# Designing a nanobody against a HicB family antitoxin

The target is a type II toxin-antitoxin system HicB family antitoxin from Vagococcus, possibly just one domain of it.

Target sequence: MKKIYPAVFSEEEAGGYYIQFPDLEGNGTQGDTLEEGLDFASDYLGIVLSDLVEHNESLPKPSNIKDISVKDDEFVTLIEVDLSEYIQDNRLSRTNTNIPVWLKTRAEKQGINFSKLLTEALMNKLEV

Starting nanobody, numbered sequentially along the chain: QVQLQESGGGLVQAGGSLRLSCKASGIVEGIHIMTWYRQAPGKERELVALISRSQKSRTVDSVKGRFTISRDNVQNTVYLEMNNLKPEDTAVYYCNAFDRDESEEYWGQGTQVTVSS

Predicted complex (target, then binder):
């Protein structure tokens, strides 16, 4: 369950970075080095997005990186997080469904994983 | 429509401990992230720790292992347990809350923490 959002890194005079996500409201986060900043940005993204999912809210749409303006002391980069690592109740549950026999037969012959496909379709439909 | 009240600051000797509290009141249903910041004299305000409604948290590396953030969603209160305090921890500590539903950010008045050598 990979999510990608742009983040703006602002260089601080004392060293380090202040990091803000245009699509996530709030003060953002910071790091003392580029490496720490990237790690904290990914962790912050996971914390914020998982909170939305777990409270039945939609995720904001990521901005297009080309639409983000930066100052001379700033740069923009894409931050990736695996949201499944942050979801508290990620347990699997059984559900029963009916689909046309011809479709089930073709899908099984191709080795399609029904649980994975259904999970992906539901996440897309719920905008998560 | 959200008010934040910090408490628990004070004077403590190096190696000591304090527990800060920040109680949120008003229309608090939209508060997703609560954050502790600090500002030492003559310095920029810096992030210390944050916590979500789902109890997921991050503490900055400079205080990791000494400071712990926690949150009581029933009391709408966030805590900062500060252990093994050092003179460089001397600052005004501010509570911050972000309300996503209103797109509003709220700050407390701050509580002074002073660590003597």
């Amino acid at each position: 369950m990979k999510k990608i959002y742009p983040a703006v890194f602002s260089e601080e005079e004392a060293g380090g970075y202040y990091i803000q996500f245009p699509d996530l409201e709030g003060n953002g986060t910071q790091g003392d080095t580029l490496e720490e900043g990237l790690d904290f940005a990914s962790d912050y993204l996971g914390i914020v997005l998982s909170d939305l999912v777990e409270h039945n809210e939609s995720l904001p749409k990521p901005s297009n990186i080309k639409d983000i303006s930066v100052k001379d002391d700033e740069f923009v980069t894409l931050i990736e997080v695996d949201l499944s690592e942050y979801i508290q109740d990620n347990r699997l549950s059984r559900t029963n469904t009916n689909i046309p026999v011809w479709l089930k037969t073709r899908a099984e012959k191709q080795g399609i994983n029904f649980s994975k496909l259904l999970t992906e379709a539901l996440m897309n439909k719920l905008e998560v | 429509q959200v008010q934040l009240q910090e408490s628990g600051g004070g004077l403590v000797q190096a190696g000591g401990s304090l527990r800060l509290s920040c109680k949120a009141s008003g229309i608090v249903e939209g508060i997703h992230i609560m954050t502790w910041y600090r500002q030492a004299p003559g310095k920029e305000r810096e992030l210390v720790a944050l916590i979500s409604r789902s109890q997921k948290s991050r503490t900055v590396d400079s205080v990791k292992g000494r400071f712990t953030i926690s949150r009581d969603n029933v009391q709408n209160t966030v805590y900062l347990e500060m252990n093994n305090l050092k003179p460089e921890d001397t600052a005004v500590y501010y509570c911050n809350a972000f309300d996503r539903d209103e797109s509003e950010e709220y700050w407390g008045q701050g509580t002074q923490v002073t660590v003597s050598s």

All structures and binding effects described here were computed, and none was measured.

## 1. Ser103→Gly

With Ser103→Gly, the binder was predicted to hold the target about as firmly as before. The serine, in CDR3, had hydrogen-bonded to the target's Glu25, whereas glycine made no lasting contact. That bond apparently contributed little, as is common for polar contacts that compete with water. The parent sequence stayed unchanged.

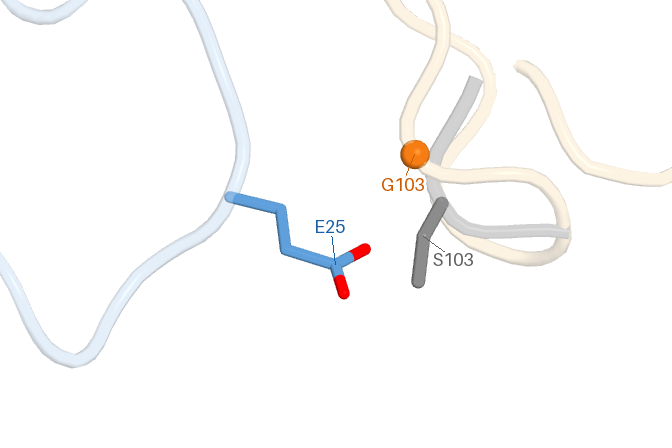
Ser103→Gly beside target Glu25, with the old side chain in gray, the new in orange and target residues in blue. Each close-up shows one of several predicted models, with close polar atoms joined by dashes; the text counts only contacts that most of the models share.

## 2. Ser52→Thr/Arg58→Tyr

Basically, Ser52→Thr/Arg58→Tyr pushed predicted binding far downward. In CDR2, Ser52 had grazed the target's Ile47 and Asp51, while Arg58 had formed salt bridges with target Asp39 and Asp43 and leaned on Phe40. The candidate could not be placed reliably on the target, so there were no new contacts to read. Added branching at 52, a rigid ring at 58 or both may have spoiled the fit. Neither mutation was kept.

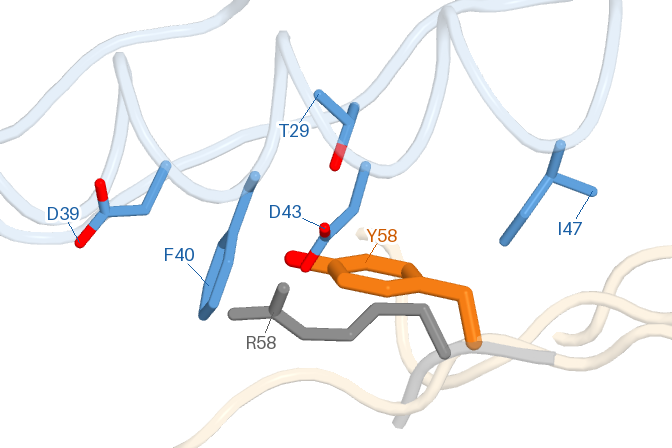
Arg58→Tyr with target Thr29, Asp39, Phe40, Asp43 and Ile47.

## 3. Ser52→Arg

For Ser52→Arg, the computed call was much worse. A positive charge near the target's Asp51 might look attractive, but this mutation alone left the binder without a dependable binding mode. The likely problem was size: the small serine sat close to the target helix bearing Ile47 and Asp51, where arginine may have had no room. Serine stayed.

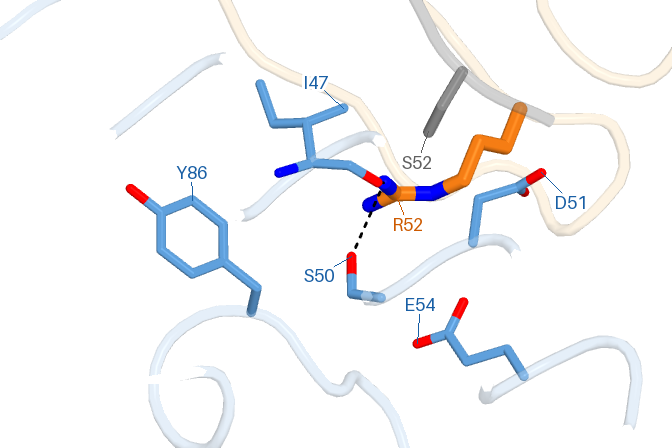
Ser52→Arg with target Ile47, Ser50, Asp51, Glu54 and Tyr86.

## 4. Lys56→Leu/Arg100→Ile

With Lys56→Leu/Arg100→Ile, the modelled association seemed to deteriorate. In CDR2, Lys56 had rested against target Ile47 and Tyr86, formed a salt bridge with Glu54 and hydrogen-bonded to the Tyr86 backbone. Leucine preserved the nonpolar contacts and reached target Gln88, but could make neither polar bond.

In CDR3, Arg100 had touched target Leu52 and paired with Glu57, while isoleucine only brushed Glu25 and Leu52. Giving up positive charges against so acidic a surface plausibly hurt, though the cost could not be divided between them. The pair was dropped.

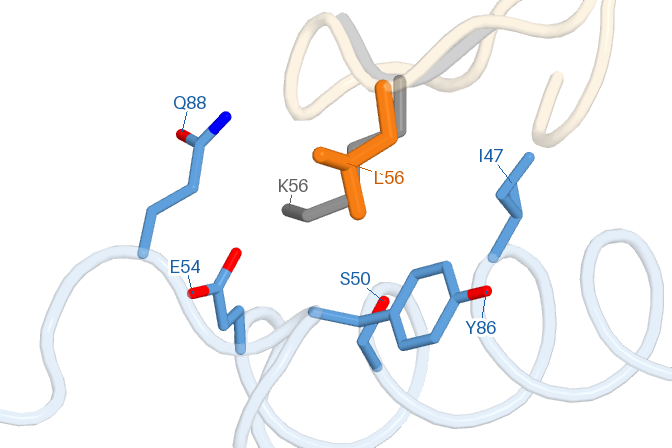
Lys56→Leu with target Ile47, Ser50, Glu54, Tyr86 and Gln88.

## 5. Leu50→Ile/Lys56→Tyr

With Leu50→Ile/Lys56→Tyr, the binder was predicted to grip the target far less firmly, and no trustworthy complex emerged. Leu50, in CDR2, had nestled against the target's hydrophobic Phe40, Tyr44 and Ile47. Isoleucine is similarly greasy but branches nearer the backbone, which may have disturbed that fit. Tyrosine at 56 also could not reproduce the salt bridge to target Glu54. Either change could have been responsible, and both were discarded.

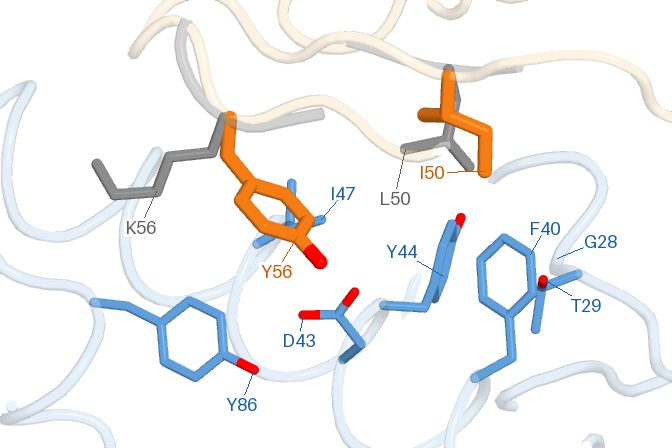
Leu50→Ile/Lys56→Tyr laid onto the parent's pose, with target Gly28, Thr29, Phe40, Asp43, Tyr44, Ile47 and Tyr86.

## 6. Arg53→Gly/Phe98→Lys

Arg53→Gly/Phe98→Lys sent predicted binding sharply downward. Arg53, in CDR2, had formed salt bridges with target Asp51 and Glu57 and lain against His55. Phe98, in CDR3, had covered the target loop at Glu25 and Gly26. The candidate had no convincing placement, perhaps because it lost a charged anchor and an aromatic surface at once. The parent sequence was retained.

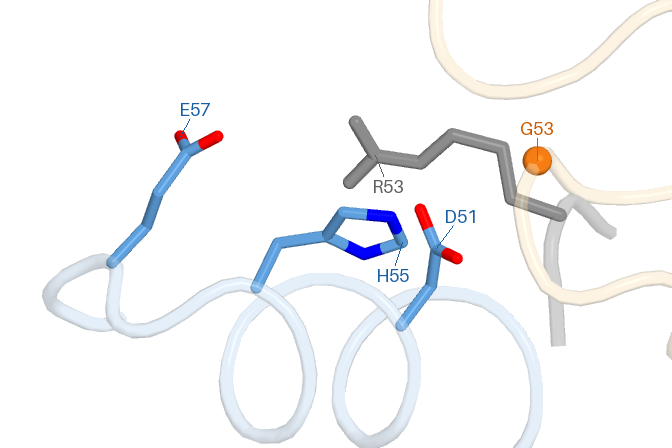
Arg53→Gly with target Asp51, His55 and Glu57.

## 7. Asn96→His/Phe98→Lys

The predicted verdict on Asn96→His/Phe98→Lys was worse. In CDR3, histidine at 96 settled against target Asn27, which the asparagine had only skimmed. Lysine at 98 kept contact with target Gly26 but lost Glu25, forming no salt bridge despite the opposite charges. Elsewhere, the binder's Arg58 let go of its salt bridge to target Asp39. This loop may prefer a flat ring over a flexible charged chain, although the histidine could have shared the blame. Neither mutation went forward.

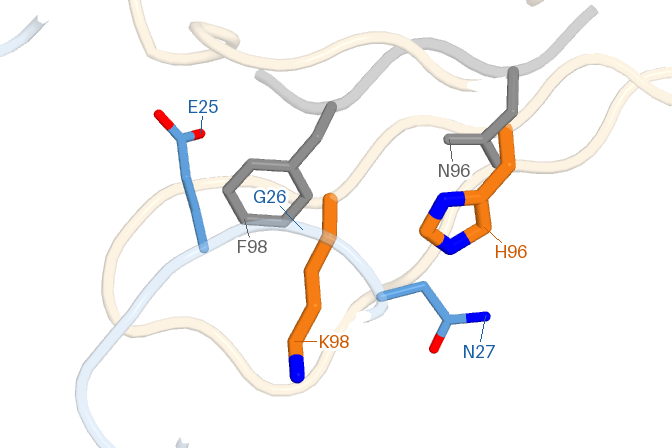
Asn96→His/Phe98→Lys with target Glu25, Gly26 and Asn27.

## 8. His32→Lys

With His32→Lys, the computed association appeared to improve. The CDR1 histidine had made only glancing contact with target Asp51, Leu52 and Glu57. Lysine lay against the target's Leu52 and Glu25 and formed salt bridges with Glu25 and Glu57.

Lysine is longer than histidine and more reliably positive, which probably suited this acidic patch with its nonpolar leucine. The gain came even though the binder's Arg100 lost its own contact with target Leu52. This candidate became the parent sequence.

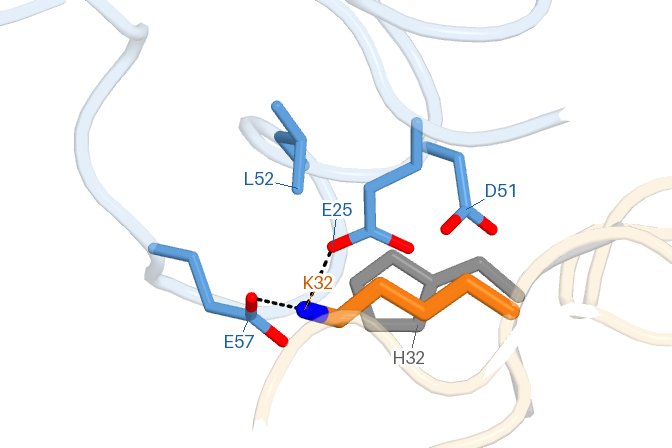
His32→Lys with target Glu25, Asp51, Leu52 and Glu57.

## 9. Arg58→Met/Arg100→Tyr

With Arg58→Met/Arg100→Tyr, the binder was predicted to hold the target more firmly. Methionine gave up the salt bridges to target Asp39 and Asp43 but stayed against Phe40 and Asp43, and the binder's framework Val60 now joined it on Phe40. At 100, arginine had by this point been paired with target Glu25. Tyrosine rested on that residue and hydrogen-bonded to its backbone.

The binder's Ser103 also regained its bond to target Glu25, while Lys32 lost contact there. Better nonpolar packing may have outweighed the lost salt bridges, but neither mutation could be credited alone. Both entered the parent sequence.

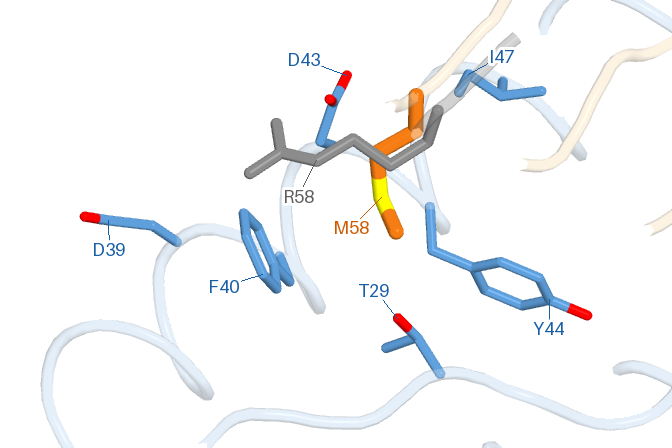
Arg58→Met with target Thr29, Asp39, Phe40, Asp43, Tyr44 and Ile47.

## 10. Arg53→Asp

Basically, Arg53→Asp drove expected binding steeply downward. Aspartate hydrogen-bonded to target His55, but it forfeited arginine's salt bridges with Asp51 and Glu57 and put a negative charge beside Asp51. The binder's Lys32 and Ile33 also slipped off target Leu52 and Val48, respectively. Repulsion in place of attraction probably loosened the whole neighborhood, and arginine stayed.

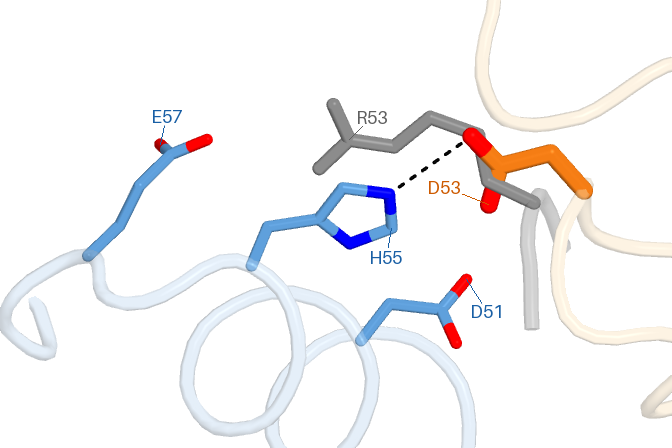
Arg53→Asp with target Asp51, His55 and Glu57.

## 11. Ser52→His/Phe98→Asn

For Ser52→His/Phe98→Asn, the modelled call was far worse, with no reliable arrangement of the two proteins. In the parent, Ser52 had fitted against target Asp51, and Phe98 against Glu25 and Gly26. Histidine added bulk where space already seemed limited, while asparagine removed the aromatic cover from the target loop. Their separate effects remained unknown, and both were set aside.

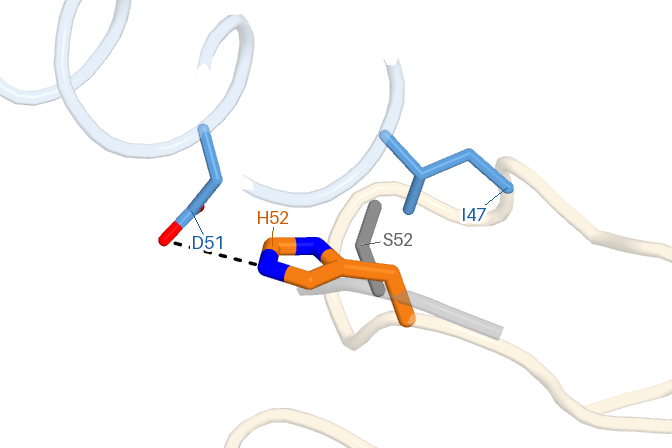
Ser52→His with target Ile47 and Asp51.

## 12. Phe98→Trp/Glu105→Asn

With Phe98→Trp/Glu105→Asn, the predicted association seemed to strengthen. Tryptophan kept phenylalanine's contacts with target Glu25 and Gly26, extended to Asn27 and added a hydrogen bond to Glu25. Its larger ring system carries an NH donor that phenylalanine lacks.

At 105, also in CDR3, asparagine preserved glutamate's hydrogen bond to target Asn27 while removing a negative charge near an acidic partner. Either change could have helped, and together they overcame the loss of binder Tyr100's bond to the target Glu25 backbone. The candidate became the parent sequence.

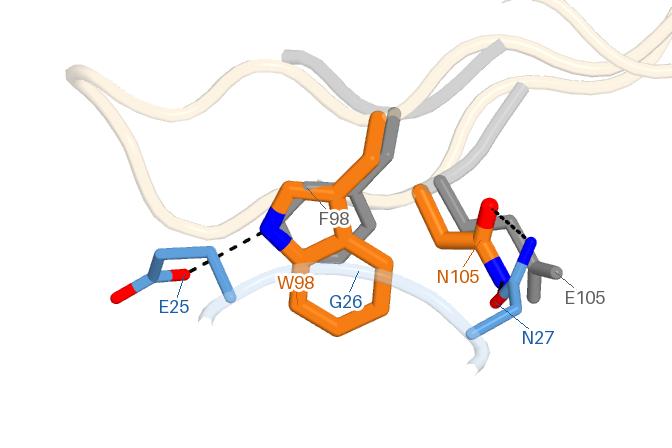
Phe98→Trp/Glu105→Asn with target Glu25, Gly26 and Asn27.

## 13. Arg53→Ser

With Arg53→Ser, the binder was expected to hold the target less firmly. Serine hydrogen-bonded to target Asp51 and His55, but the salt bridges to Asp51 and Glu57 disappeared, as did the contact between binder Ile33 and target Val48. The setback was milder than with aspartate, consistent with losing attraction without adding repulsion. The mutation was not kept.

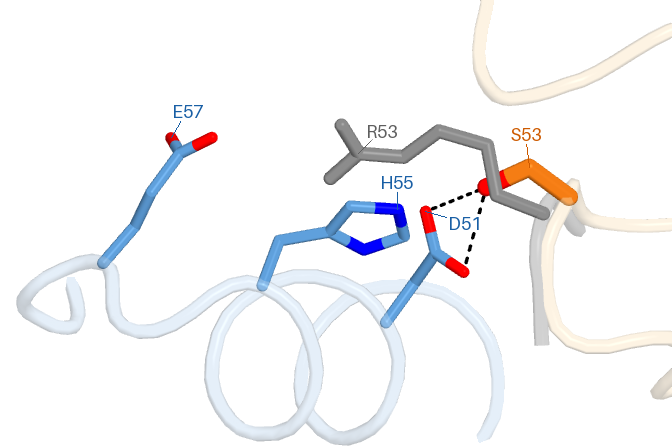
Arg53→Ser with target Asp51, His55 and Glu57.

## 14. Ser52→Asp

Ser52→Asp pushed computed binding a long way down. Aspartate touched target Ile47 as well as Asp51, but brought its negative charge close to Asp51 and Glu54. New contacts appeared elsewhere, including a hydrogen bond from binder Lys56 to target Ser50. However, binder Lys32 lost target Leu52 and Glu57, and binder Ile33 lost Val48.

Since arginine had also fared badly here, crowding was a plausible common cause, with repulsion compounding it for aspartate. The parent kept its serine.

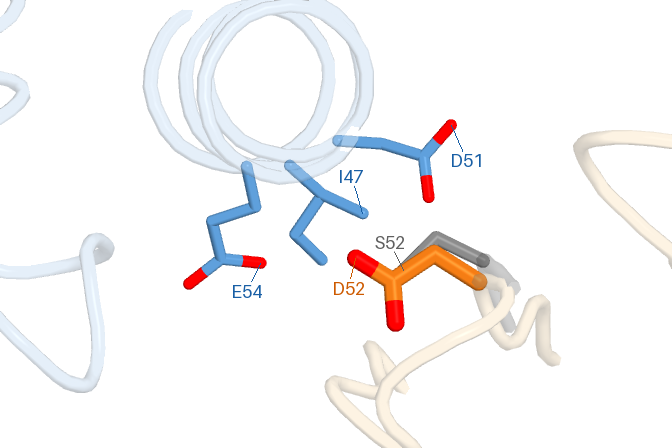
Ser52→Asp with target Ile47, Asp51 and Glu54.

## 15. Lys32→His/Asn105→Glu

The predicted call on Lys32→His/Asn105→Glu, which restored the starting residues at both positions, was much worse. Histidine touched and hydrogen-bonded to target Asp51, abandoning lysine's contact with Leu52 and its salt bridge to Glu57. Glutamate bonded to target Asn27 just as asparagine had.

The binder's Arg53 also lost its salt bridge to target Glu57, which now had the like-charged binder Asp101 nearby. The result agreed with lysine's benefit in candidate 8, though it did not isolate position 105. Lys32 and Asn105 remained.

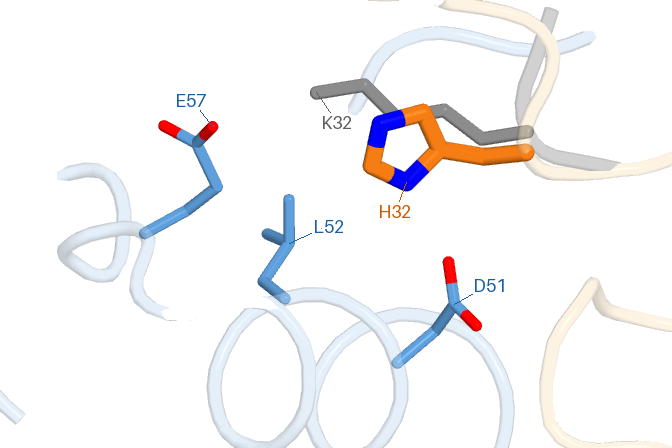
Lys32→His with target Asp51, Leu52 and Glu57.

## 16. Arg53→Lys/Ser54→Asp

With Arg53→Lys/Ser54→Asp, the modelled association appeared to deteriorate badly. Lysine retained the positive charge yet scarcely reached target Asp51, reproducing neither arginine's salt bridges nor its contact with His55. Ser54, also in CDR2, had hydrogen-bonded to target Asp51 and Glu54. Aspartate faced both with a like charge, keeping only a backbone bond to Gln88.

Arginine's reach and broad charged tip may matter, but the neighboring aspartate could itself have disrupted the site. The parent sequence stood.

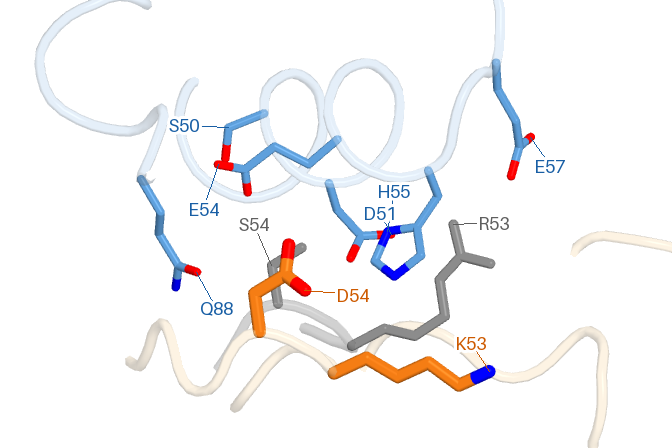
Arg53→Lys/Ser54→Asp with target Ser50, Asp51, Glu54, His55, Glu57 and Gln88.

## The final design and what the target wants

The best design overall was candidate 12, carrying His32→Lys/Arg58→Met/Phe98→Trp/Arg100→Tyr/Glu105→Asn. It was predicted to bind far better than the starting nanobody, with a confidently modelled interface.

Final sequence: QVQLQESGGGLVQAGGSLRLSCKASGIVEGIKIMTWYRQAPGKERELVALISRSQKSMTVDSVKGRFTISRDNVQNTVYLEMNNLKPEDTAVYYCNAWDYDESENYWGQGTQVTVSS

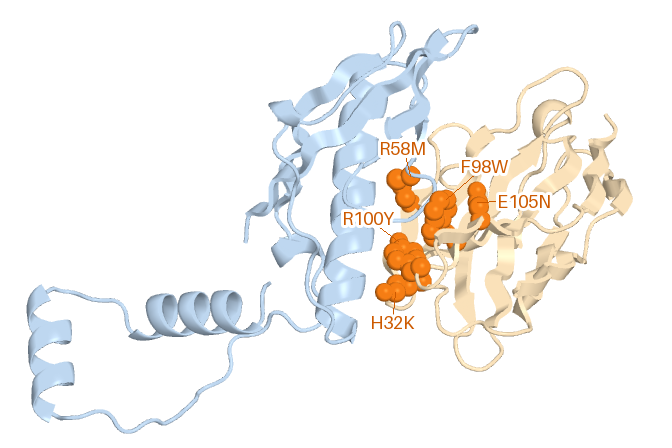
The final complex, with the target in pale blue, the binder in pale orange and side chains that differ from the start as orange spheres.

Around the target's acidic Asp51, Glu54 and Glu57, the predictions favored long positive side chains at binder positions 32 and 53, specifically lysine and arginine. These were accompanied by small, neutral serines at 52 and 54, the latter supplying hydrogen bonds.

On the target's hydrophobic helix face, they favored nonpolar cover: binder Leu50 against Tyr44 and Ile47, Met58 and Val60 against Phe40, and Ile33 against Val48. Binder Lys56 lay along target Ile47 and Tyr86, and framework Leu47 met the target strand at Thr29 and Gln30.

At the target loop from Glu25 to Asn27, the preferred binder offered aromatic Trp98 and Tyr100, with neutral Asn96 and Asn105 as hydrogen-bonding partners. Its Ser103 looked dispensable in the starting design. The changes at 58, 98, 100 and 105 were supported only as pairs.

The predictions argued against enlarging binder Ser52, replacing Arg53, losing the ring at 98 or placing acidic side chains beside the target's Asp51 and Glu54. Even on this acidic surface, they favored positive charge only where the side chain appeared to fit and reach a partner.